A tryptophan, flanked by phenylalanines, marked this site on a DUF4411 family protein from Staphylococcaceae. Lysines and arginines lined nearby helices, and a 72-residue minibinder met the surface with its first and third helices.

Target sequence: MTEYLIDSNIFIEPYQRYYNFDIAPTYWDKFLTMYKNSILLVDKVKVEICKQTDDGKKDELQKWVEDECLPLNKGISSTSNQEVFNKFRAINKYVKESPYYKDSSYREWFSNPDKADPWLIAIAAVHGYTIVTFENQNNNLSSKNPTKKEPRIPDIRKEFDVECIDLFELMRRENCVI

Starting binder: QSIEELEDELFDLMEEILNIDDIDEAEKIFKKLSKFQKKLNEFKARDDKEDLEGRVNYMAELAMRFLRRFQQ

Predicted complex (target, then binder):
């Protein structure tokens, strides 16, 4: 049975654009079923979704995640596993040695504790999980003009044999019919 | 020394941590992190200082993860 790692845009974009709670509550019921059965929530992704504003108010998505998802105990720690840490180092080495990226492009990925992306790839590579994201590959990568733009999960995961799909493909695989 | 120069030093330290081969290198990294934190403490509180402090703590965590490989 396949387990899925989701990034934060898999919560945020449906909430904001496709399946607002007031007009598509059935989607959120079906999402919760997928979450319970097949989804793992990486600690850094949880922090991003559950971050409080300066006034301490929670938006509707944050409250729903805290009330409905977190009690299901699907959390996974990014930094606690030695094999995951070794893969994180390998990802850094790959990107650093790649002809496509300037040093400035990947500093945030590896030096910022809030950056989940390399940890998502590392965890997925070690455990055989599939990453779910709306992030798109960079079609302008060139060794002749290395980019200052951040690496993207769809581009980097390929080197590590990590499968990467979007929400709509996840819904097809999990028979999430609305 | 400017905050921007400290950001560059931190990036270099991050690369050192991710490429450590042995325990002597790890101990040198902790000394460098300690010195870096002292430099950072000389700056007034500001958003980019707090951001750098978070990154230093993160680098220390990564270095400790590496060091555990040698504790046998």
């Amino acid at each position: 049975m396949t387990e899925y790692l989701i990034d934060s845009n898999i919560f945020i974009e449906p909430y904001q654009r496709y399946y607002n709670f007031d007009i598509a509550p059935t989607y959120w019921d079906k999402f919760l079923t997928m979450y319970k059965n097949s989804i793992l929530l990486v600690d850094k992704v949880k922090v991003e979704i559950c971050k409080q504003t300066d006034d301490g108010k929670k938006d509707e998505l944050q409250k729903w995640v805290e009330d409905e998802c977190l009690p299901l105990n699907k959390g996974i720690s990014s930094t606690s596993n030695q094999e995951v840490f070794n893969k994180f180092r390998a990802i850094n080495k790959y990107v650093k040695e790649s002809p496509y990226y300037k040093d400035s492009s990947y500093r945030e990925w590896f030096s910022n504790p809030d950056k989940a992306d390399p940890w998502l790839i590392a965890i997925a590579a070690v455990h055989g999980y599939t990453i779910v994201t709306f992030e798109n590959q960079n079609n302008n990568l060139s060794s002749k003009n290395p980019t200052k733009k951040e690496p993207r999960i769809p581009d980097i995961r390929k080197e590590f044999d990590v499968e990467c799909i979007d929400l709509f493909e996840l819904m097809r695989r999990e028979n999430c019919v609305i | 020394q400017s905050i921007e120069e400290l950001e560059d030093e931190l990036f270099d330290l991050m690369e050192e941590i991710l490429n450590i081969d042995d325990i002597d290198e790890a101990e040198k990294i902790f000394k460098k992190l300690s010195k870096f934190q002292k430099k950072l403490n000389e700056f007034k509180a500001r958003d980019d200082k707090e951001d750098l402090e978070g990154r230093v703590n993160y680098m220390a965590e990564l270095a400790m993860r590496f060091l555990r490989r040698f504790q046998q």

All structures and effects on binding were computed, and none has been tested experimentally. Each mutant was built on the working design, the best binder up to that point, and compared with it.

The first mutant combined Phe11Lys and Leu62Trp. In the binder's first helix, Phe11 lay against target Asp103, Tyr106 and Arg107; in its third, Leu62 met target Phe85 and Trp119. With both mutations in place, predicted binding fell sharply, and no reliable bound structure emerged. Lysine may have been repelled by Arg107, or tryptophan may have overfilled the aromatic patch.

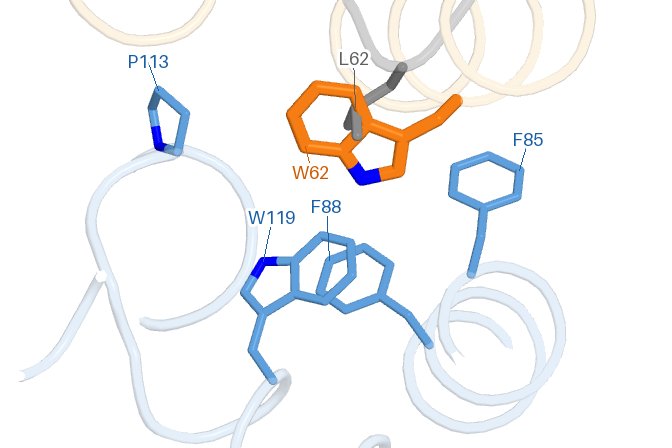
Leu62Trp beside target Phe85, Phe88 and Trp119, with the old side chain gray, the new one orange and target residues blue. Each close-up shows one of several predicted models, with close polar atoms joined by dashes; the description keeps to bonds found in a majority of the models.

Next came Glu15Asn and Gly54Leu. Binder Glu15 hydrogen-bonded to target Asn92 and formed a salt bridge with Lys96, while Gly54 just grazed target Pro113. Following these mutations, the complex showed severely impaired predicted binding and an uncertain arrangement. Asparagine cannot form a salt bridge, and leucine needs room that glycine does not, so either could have been responsible.

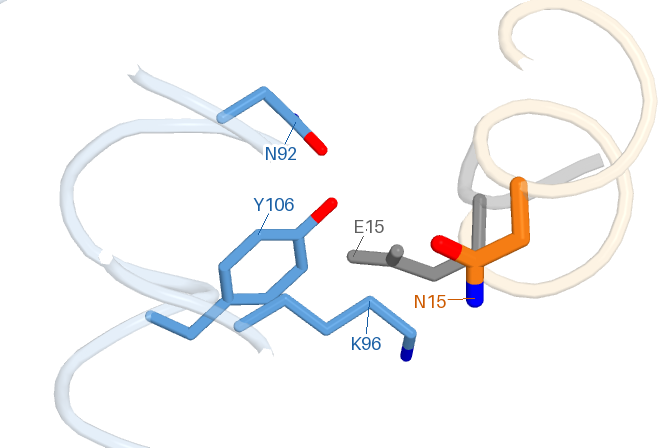
Glu15Asn near target Asn92, Lys96 and Tyr106.

Arg55His changed a third-helix arginine that paired with target Glu108, hydrogen-bonded to Ser111 and touched Asn112. Against the target, this variant was predicted to perform worse than the working design. Histidine rested against Ser111, Asn112 and Pro113 but made neither polar bond, probably because it is shorter and mostly uncharged.

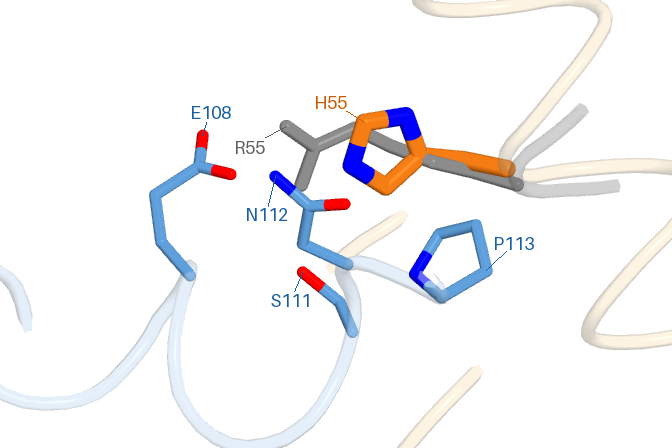
Arg55His among target Glu108, Ser111, Asn112 and Pro113.

Leu62Arg and Arg69Tyr altered the leucine against target Phe85 and Trp119 and an arginine that touched target Gln82, close to the like-charged Arg89. This mutant was a large predicted regression, with no dependable placement on the target. Placing a charge among aromatic rings was a plausible cost, though the tyrosine's share was unknown.

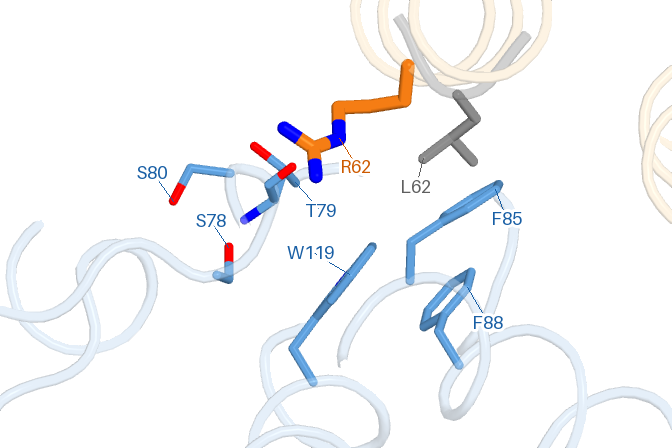
Leu62Arg laid onto the earlier design's pose, near target Phe85, Phe88 and Trp119.

Glu15Asp shortened the binder's partner for target Asn92 and Lys96. It came with Arg65Gln, replacing a residue that hydrogen-bonded to the backbone of target Thr79 and Ser80 and touched Gln82 and Phe85. Set against the working design, this variant was a stronger predicted binder, and both mutations were carried forward. Asp15 kept the Lys96 bridge and bonded to Tyr106 in place of Asn92; Gln65 made a backbone hydrogen bond with Gln82 and still met Phe85. The shorter acid may have fitted better, or shedding a positive charge may have suited this basic surface.

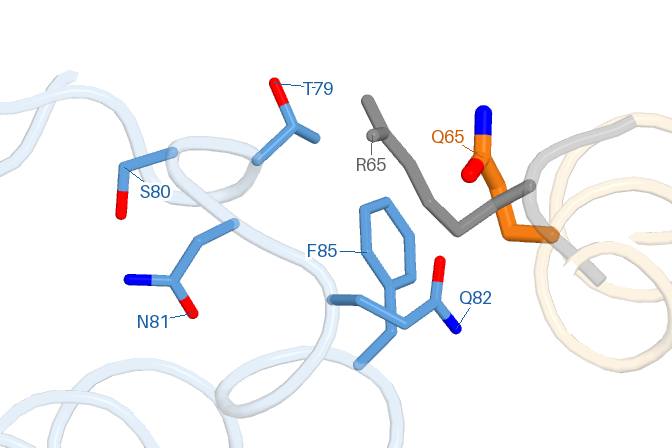
Arg65Gln beside target Thr79, Ser80, Gln82 and Phe85.

Asp15Glu reversed one of those mutations, at the contact with target Lys96 and Tyr106, while Phe66Tyr changed a ring lying against target Arg89 and Phe110. With this pair in place, modeled binding fell. Glu15 traded Tyr106 for Asn92 again, and Tyr66 moved to Phe85. The result was consistent with a preference for aspartate, but the added hydroxyl could equally have been the cause.

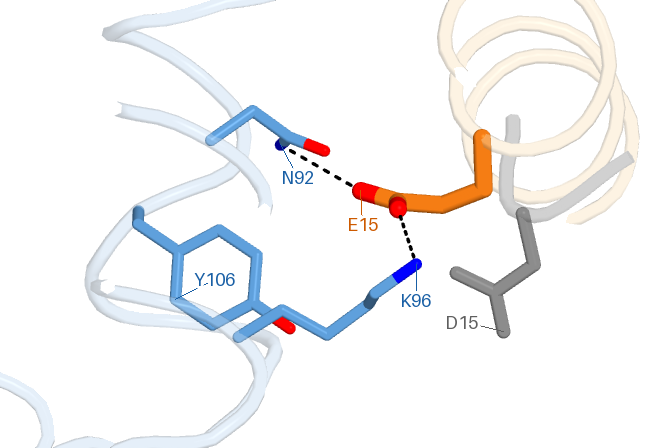
Asp15Glu with target Asn92, Lys96 and Tyr106.

Leu18Phe enlarged a first-helix residue nestled among target Asn92, Lys93, Lys96, Tyr106 and Phe110, with a backbone hydrogen bond to Arg89. Following this single mutation, the complex showed greatly impaired predicted binding, and the binder could not be placed with confidence. Phenylalanine is also hydrophobic, so its size and rigidity were the likely problem in such close quarters.

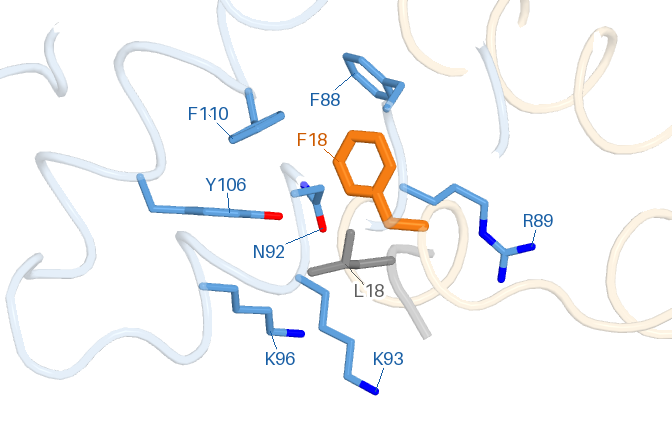
Leu18Phe surrounded by target Arg89, Asn92, Lys93, Tyr106 and Phe110.

Phe66Leu removed the binder ring that touched target Arg89 and Phe110. Against the target, this variant was predicted to outperform the working design, and so replaced it. Leu66 settled against Phe85. Elsewhere, binder Leu18 and Asp21 gained contact with target Arg89, the latter through a salt bridge, and binder Arg69 bonded to target Asn86. The smaller side chain perhaps let its neighbors seat more closely.

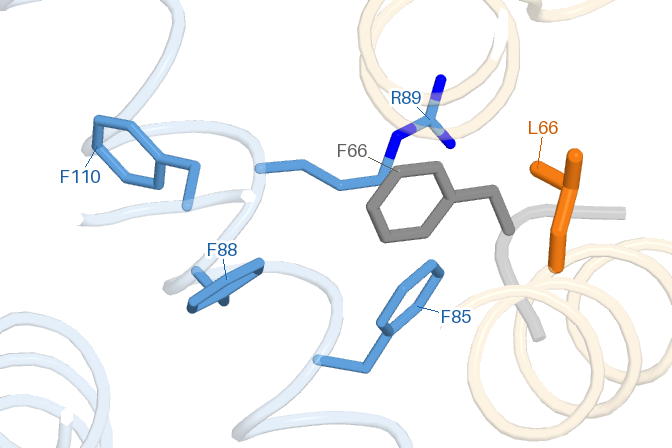
Phe66Leu near target Phe85, Arg89 and Phe110.

Arg55Tyr and Tyr58Arg exchanged side chains a helical turn apart. Binder Arg55 had bonded to target Glu108 and Ser111, while Tyr58 lay along target Ser111 through Pro113 and hydrogen-bonded to Trp119. The swap was a steep predicted regression and gave no trustworthy complex. Composition was unchanged, suggesting that the charge and the ring each depended on their particular partners.

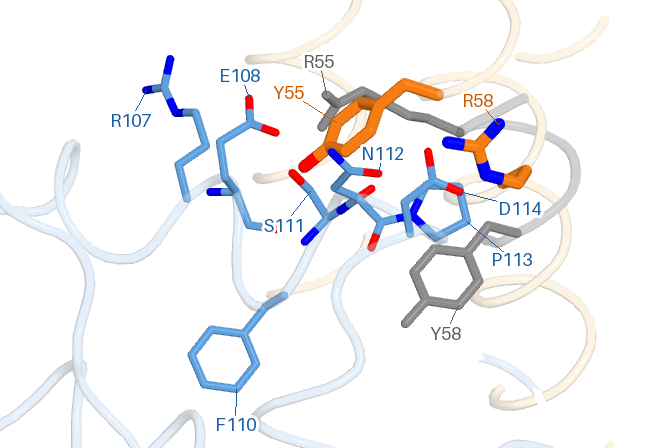
Tyr58Arg and Arg55Tyr laid onto the earlier design's pose, near target Glu108, Ser111 and Pro113.

Asp8Ala trimmed a first-helix acid that formed a salt bridge with target Arg107. Set against the working design, the variant was a weaker predicted binder. Alanine made no lasting contact, and target Tyr106 left binder Phe11 for Met14 and Asp15. Losing the charge pair was the simplest explanation.

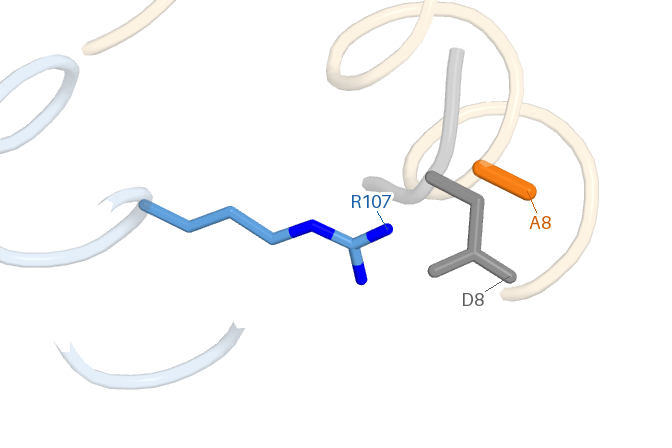
Asp8Ala opposite target Arg107.

Arg55Asn again changed the binder's partner for target Glu108 and Ser111, this time with Gln72Asn, which shortened a terminal residue hydrogen-bonded to target Gln82. With both in place, expected binding dropped steeply, leaving the docking unresolved. Like histidine and tyrosine, asparagine lacks arginine's firm positive charge, although the terminal mutation may have contributed.

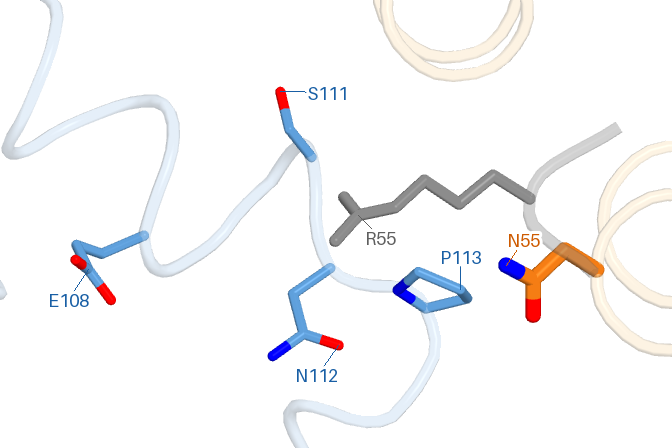
Arg55Asn near target Glu108, Ser111 and Asn112.

Gln65Leu and Arg69Met made the third helix more hydrophobic. Binder Gln65 by then bonded to the backbone of target Thr79 and Ser80, and Arg69 to target Asn86, still near Arg89. Following these mutations, the complex showed essentially unchanged predicted binding, and neither was kept. Leu65 touched Thr79 and Phe85, and Met69 touched Gln82 and Asn86. New packing may have offset the lost hydrogen bonds and the loss of binder Asp21's bridge to Arg89.

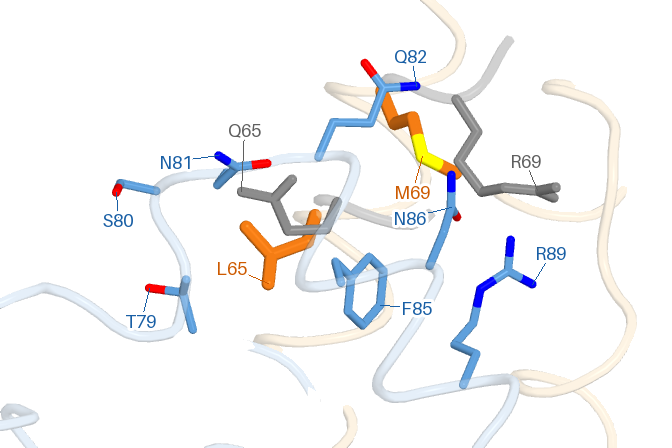
Gln65Leu and Arg69Met beside target Thr79, Gln82, Phe85 and Asn86.

Asn19Glu changed a first-helix residue that only brushed target Arg89, Asn92 and Lys96, while Arg69Trp replaced the arginine bonded to target Asn86. Against the target, this variant was predicted to perform better, and it became the working design. Glu19 formed a salt bridge with Lys93, and Trp69 spread across Thr79, Asn81, Gln82 and Phe85. Binder Ile17 also engaged target Arg89 and Phe110, while Asp21 lost its bridge. Both the new charge pair and the broad ring plausibly helped, but they were not tested separately.

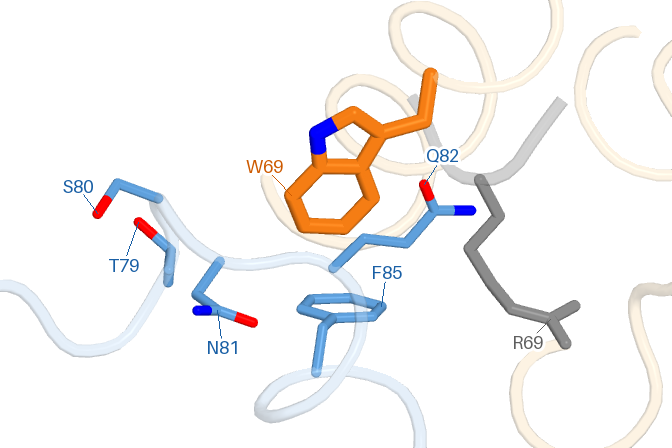
Arg69Trp, with the old binder laid onto the new pose, beside target Thr79, Asn81, Gln82 and Phe85.

Ala45Gly altered a binder loop residue with no steady target contact. The prediction was no real change, and the mutation was set aside. Glycine likewise stayed clear of the target, which probably explained the result, although binder Tyr58 picked up a contact with target Lys44.

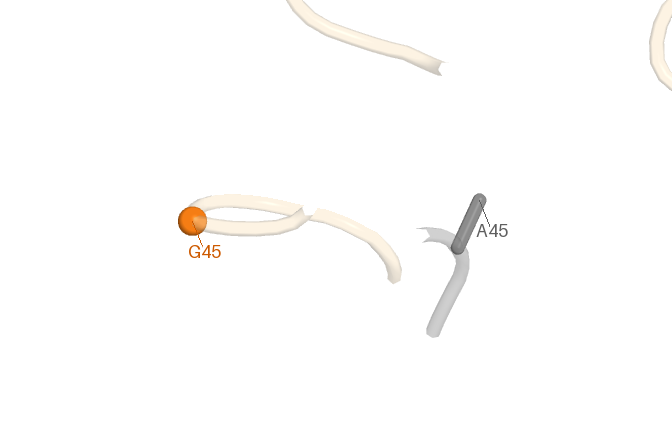
Ala45Gly, with the old binder laid onto the new pose and no target residue close enough to draw.

Phe11Tyr and Met14Gln made the first helix more polar, where binder Phe11 rested on target Arg107 and Met14 on target Phe110 and Ser111. Set against the working design, this variant was predicted to bind more weakly. Both replacements kept those neighbors, with Tyr11 also reaching Ser111 and Gln14 hydrogen-bonding to it. However, the binder shifted, and its Leu18 lost the bond to target Arg89 and its Arg55 the bridge to Glu108. The local gains apparently did not repay those losses.

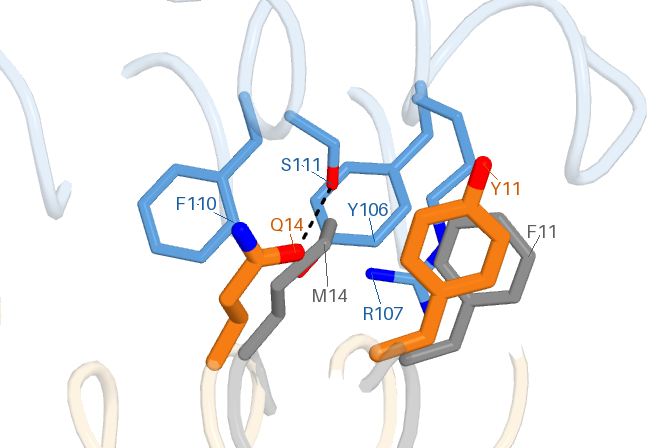
Met14Gln and Phe11Tyr near target Arg107, Phe110 and Ser111.

Ile17Lys came with Leu66Ile. Binder Ile17 touched target Phe110 and made a backbone hydrogen bond with Arg89, while Leu66 met target Phe85 and Arg89. With these mutations in place, predicted binding fell sharply. Lys17 held no steady contact, Ile66 kept only Phe85, and the binder moved, pulling its Phe11 and Met14 from their partners. A positive charge near Arg89 may have been unwelcome, or isoleucine's branching may have disturbed the fit.

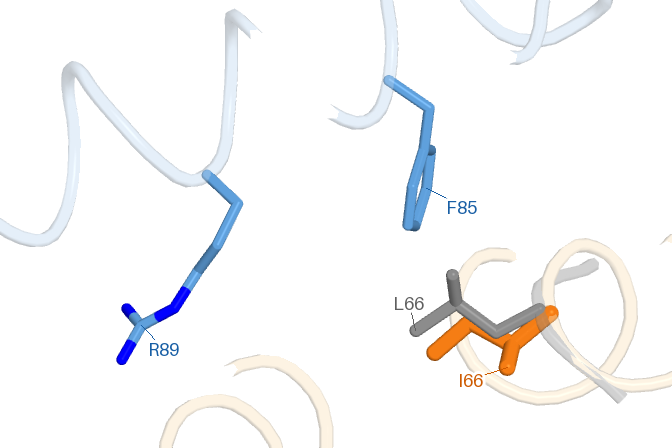
Leu66Ile beside target Phe85 and Arg89.

The best design overall carried Glu15Asp, Asn19Glu, Arg65Gln, Phe66Leu and Arg69Trp. It was predicted to bind far better than the starting design, through a confidently modeled interface.

Final binder: QSIEELEDELFDLMDEILEIDDIDEAEKIFKKLSKFQKKLNEFKARDDKEDLEGRVNYMAELAMQLLRWFQQ

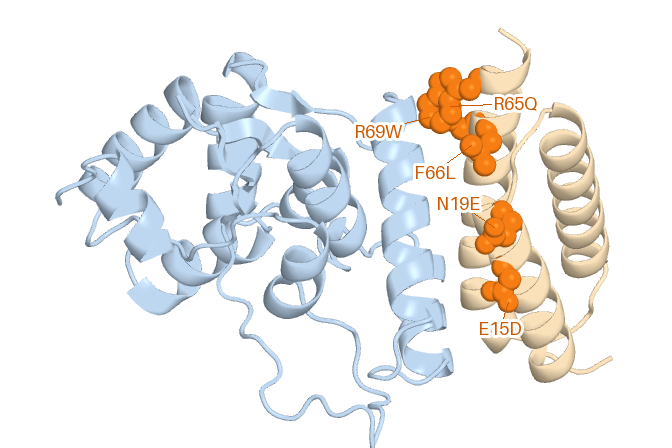
The final complex, with the target pale blue, the binder pale orange and side chains that differ from the start as orange spheres.

The predictions favored a closely fitted hydrophobic center. Binder Leu18 sat among target Arg89, Tyr106 and Phe110, supported by Phe11, Met14 and Ile17, while Leu62 and Leu66 covered target Phe85. Leucine beat phenylalanine at both 18 and 66 in single mutations. Binder Tyr58 by target Trp119 and Trp69 by Phe85 supplied rings, though neither was tested alone.

Around that center, the predictions favored complementary charges: acids at binder positions 15 and 19 for target Lys96 and Lys93, and arginine at 55 for target Glu108. Asp8 also seemed worth keeping, although its bridge to Arg107 was absent from the final model. Position 65 appeared more tolerant. The models disfavored extra bulk at 18 and any tested replacement of Arg55. On the weaker evidence of paired mutations, they also argued against bulk at 54 or 62, positive charges at 11, 17 or 62, and polar replacements at 11 and 14.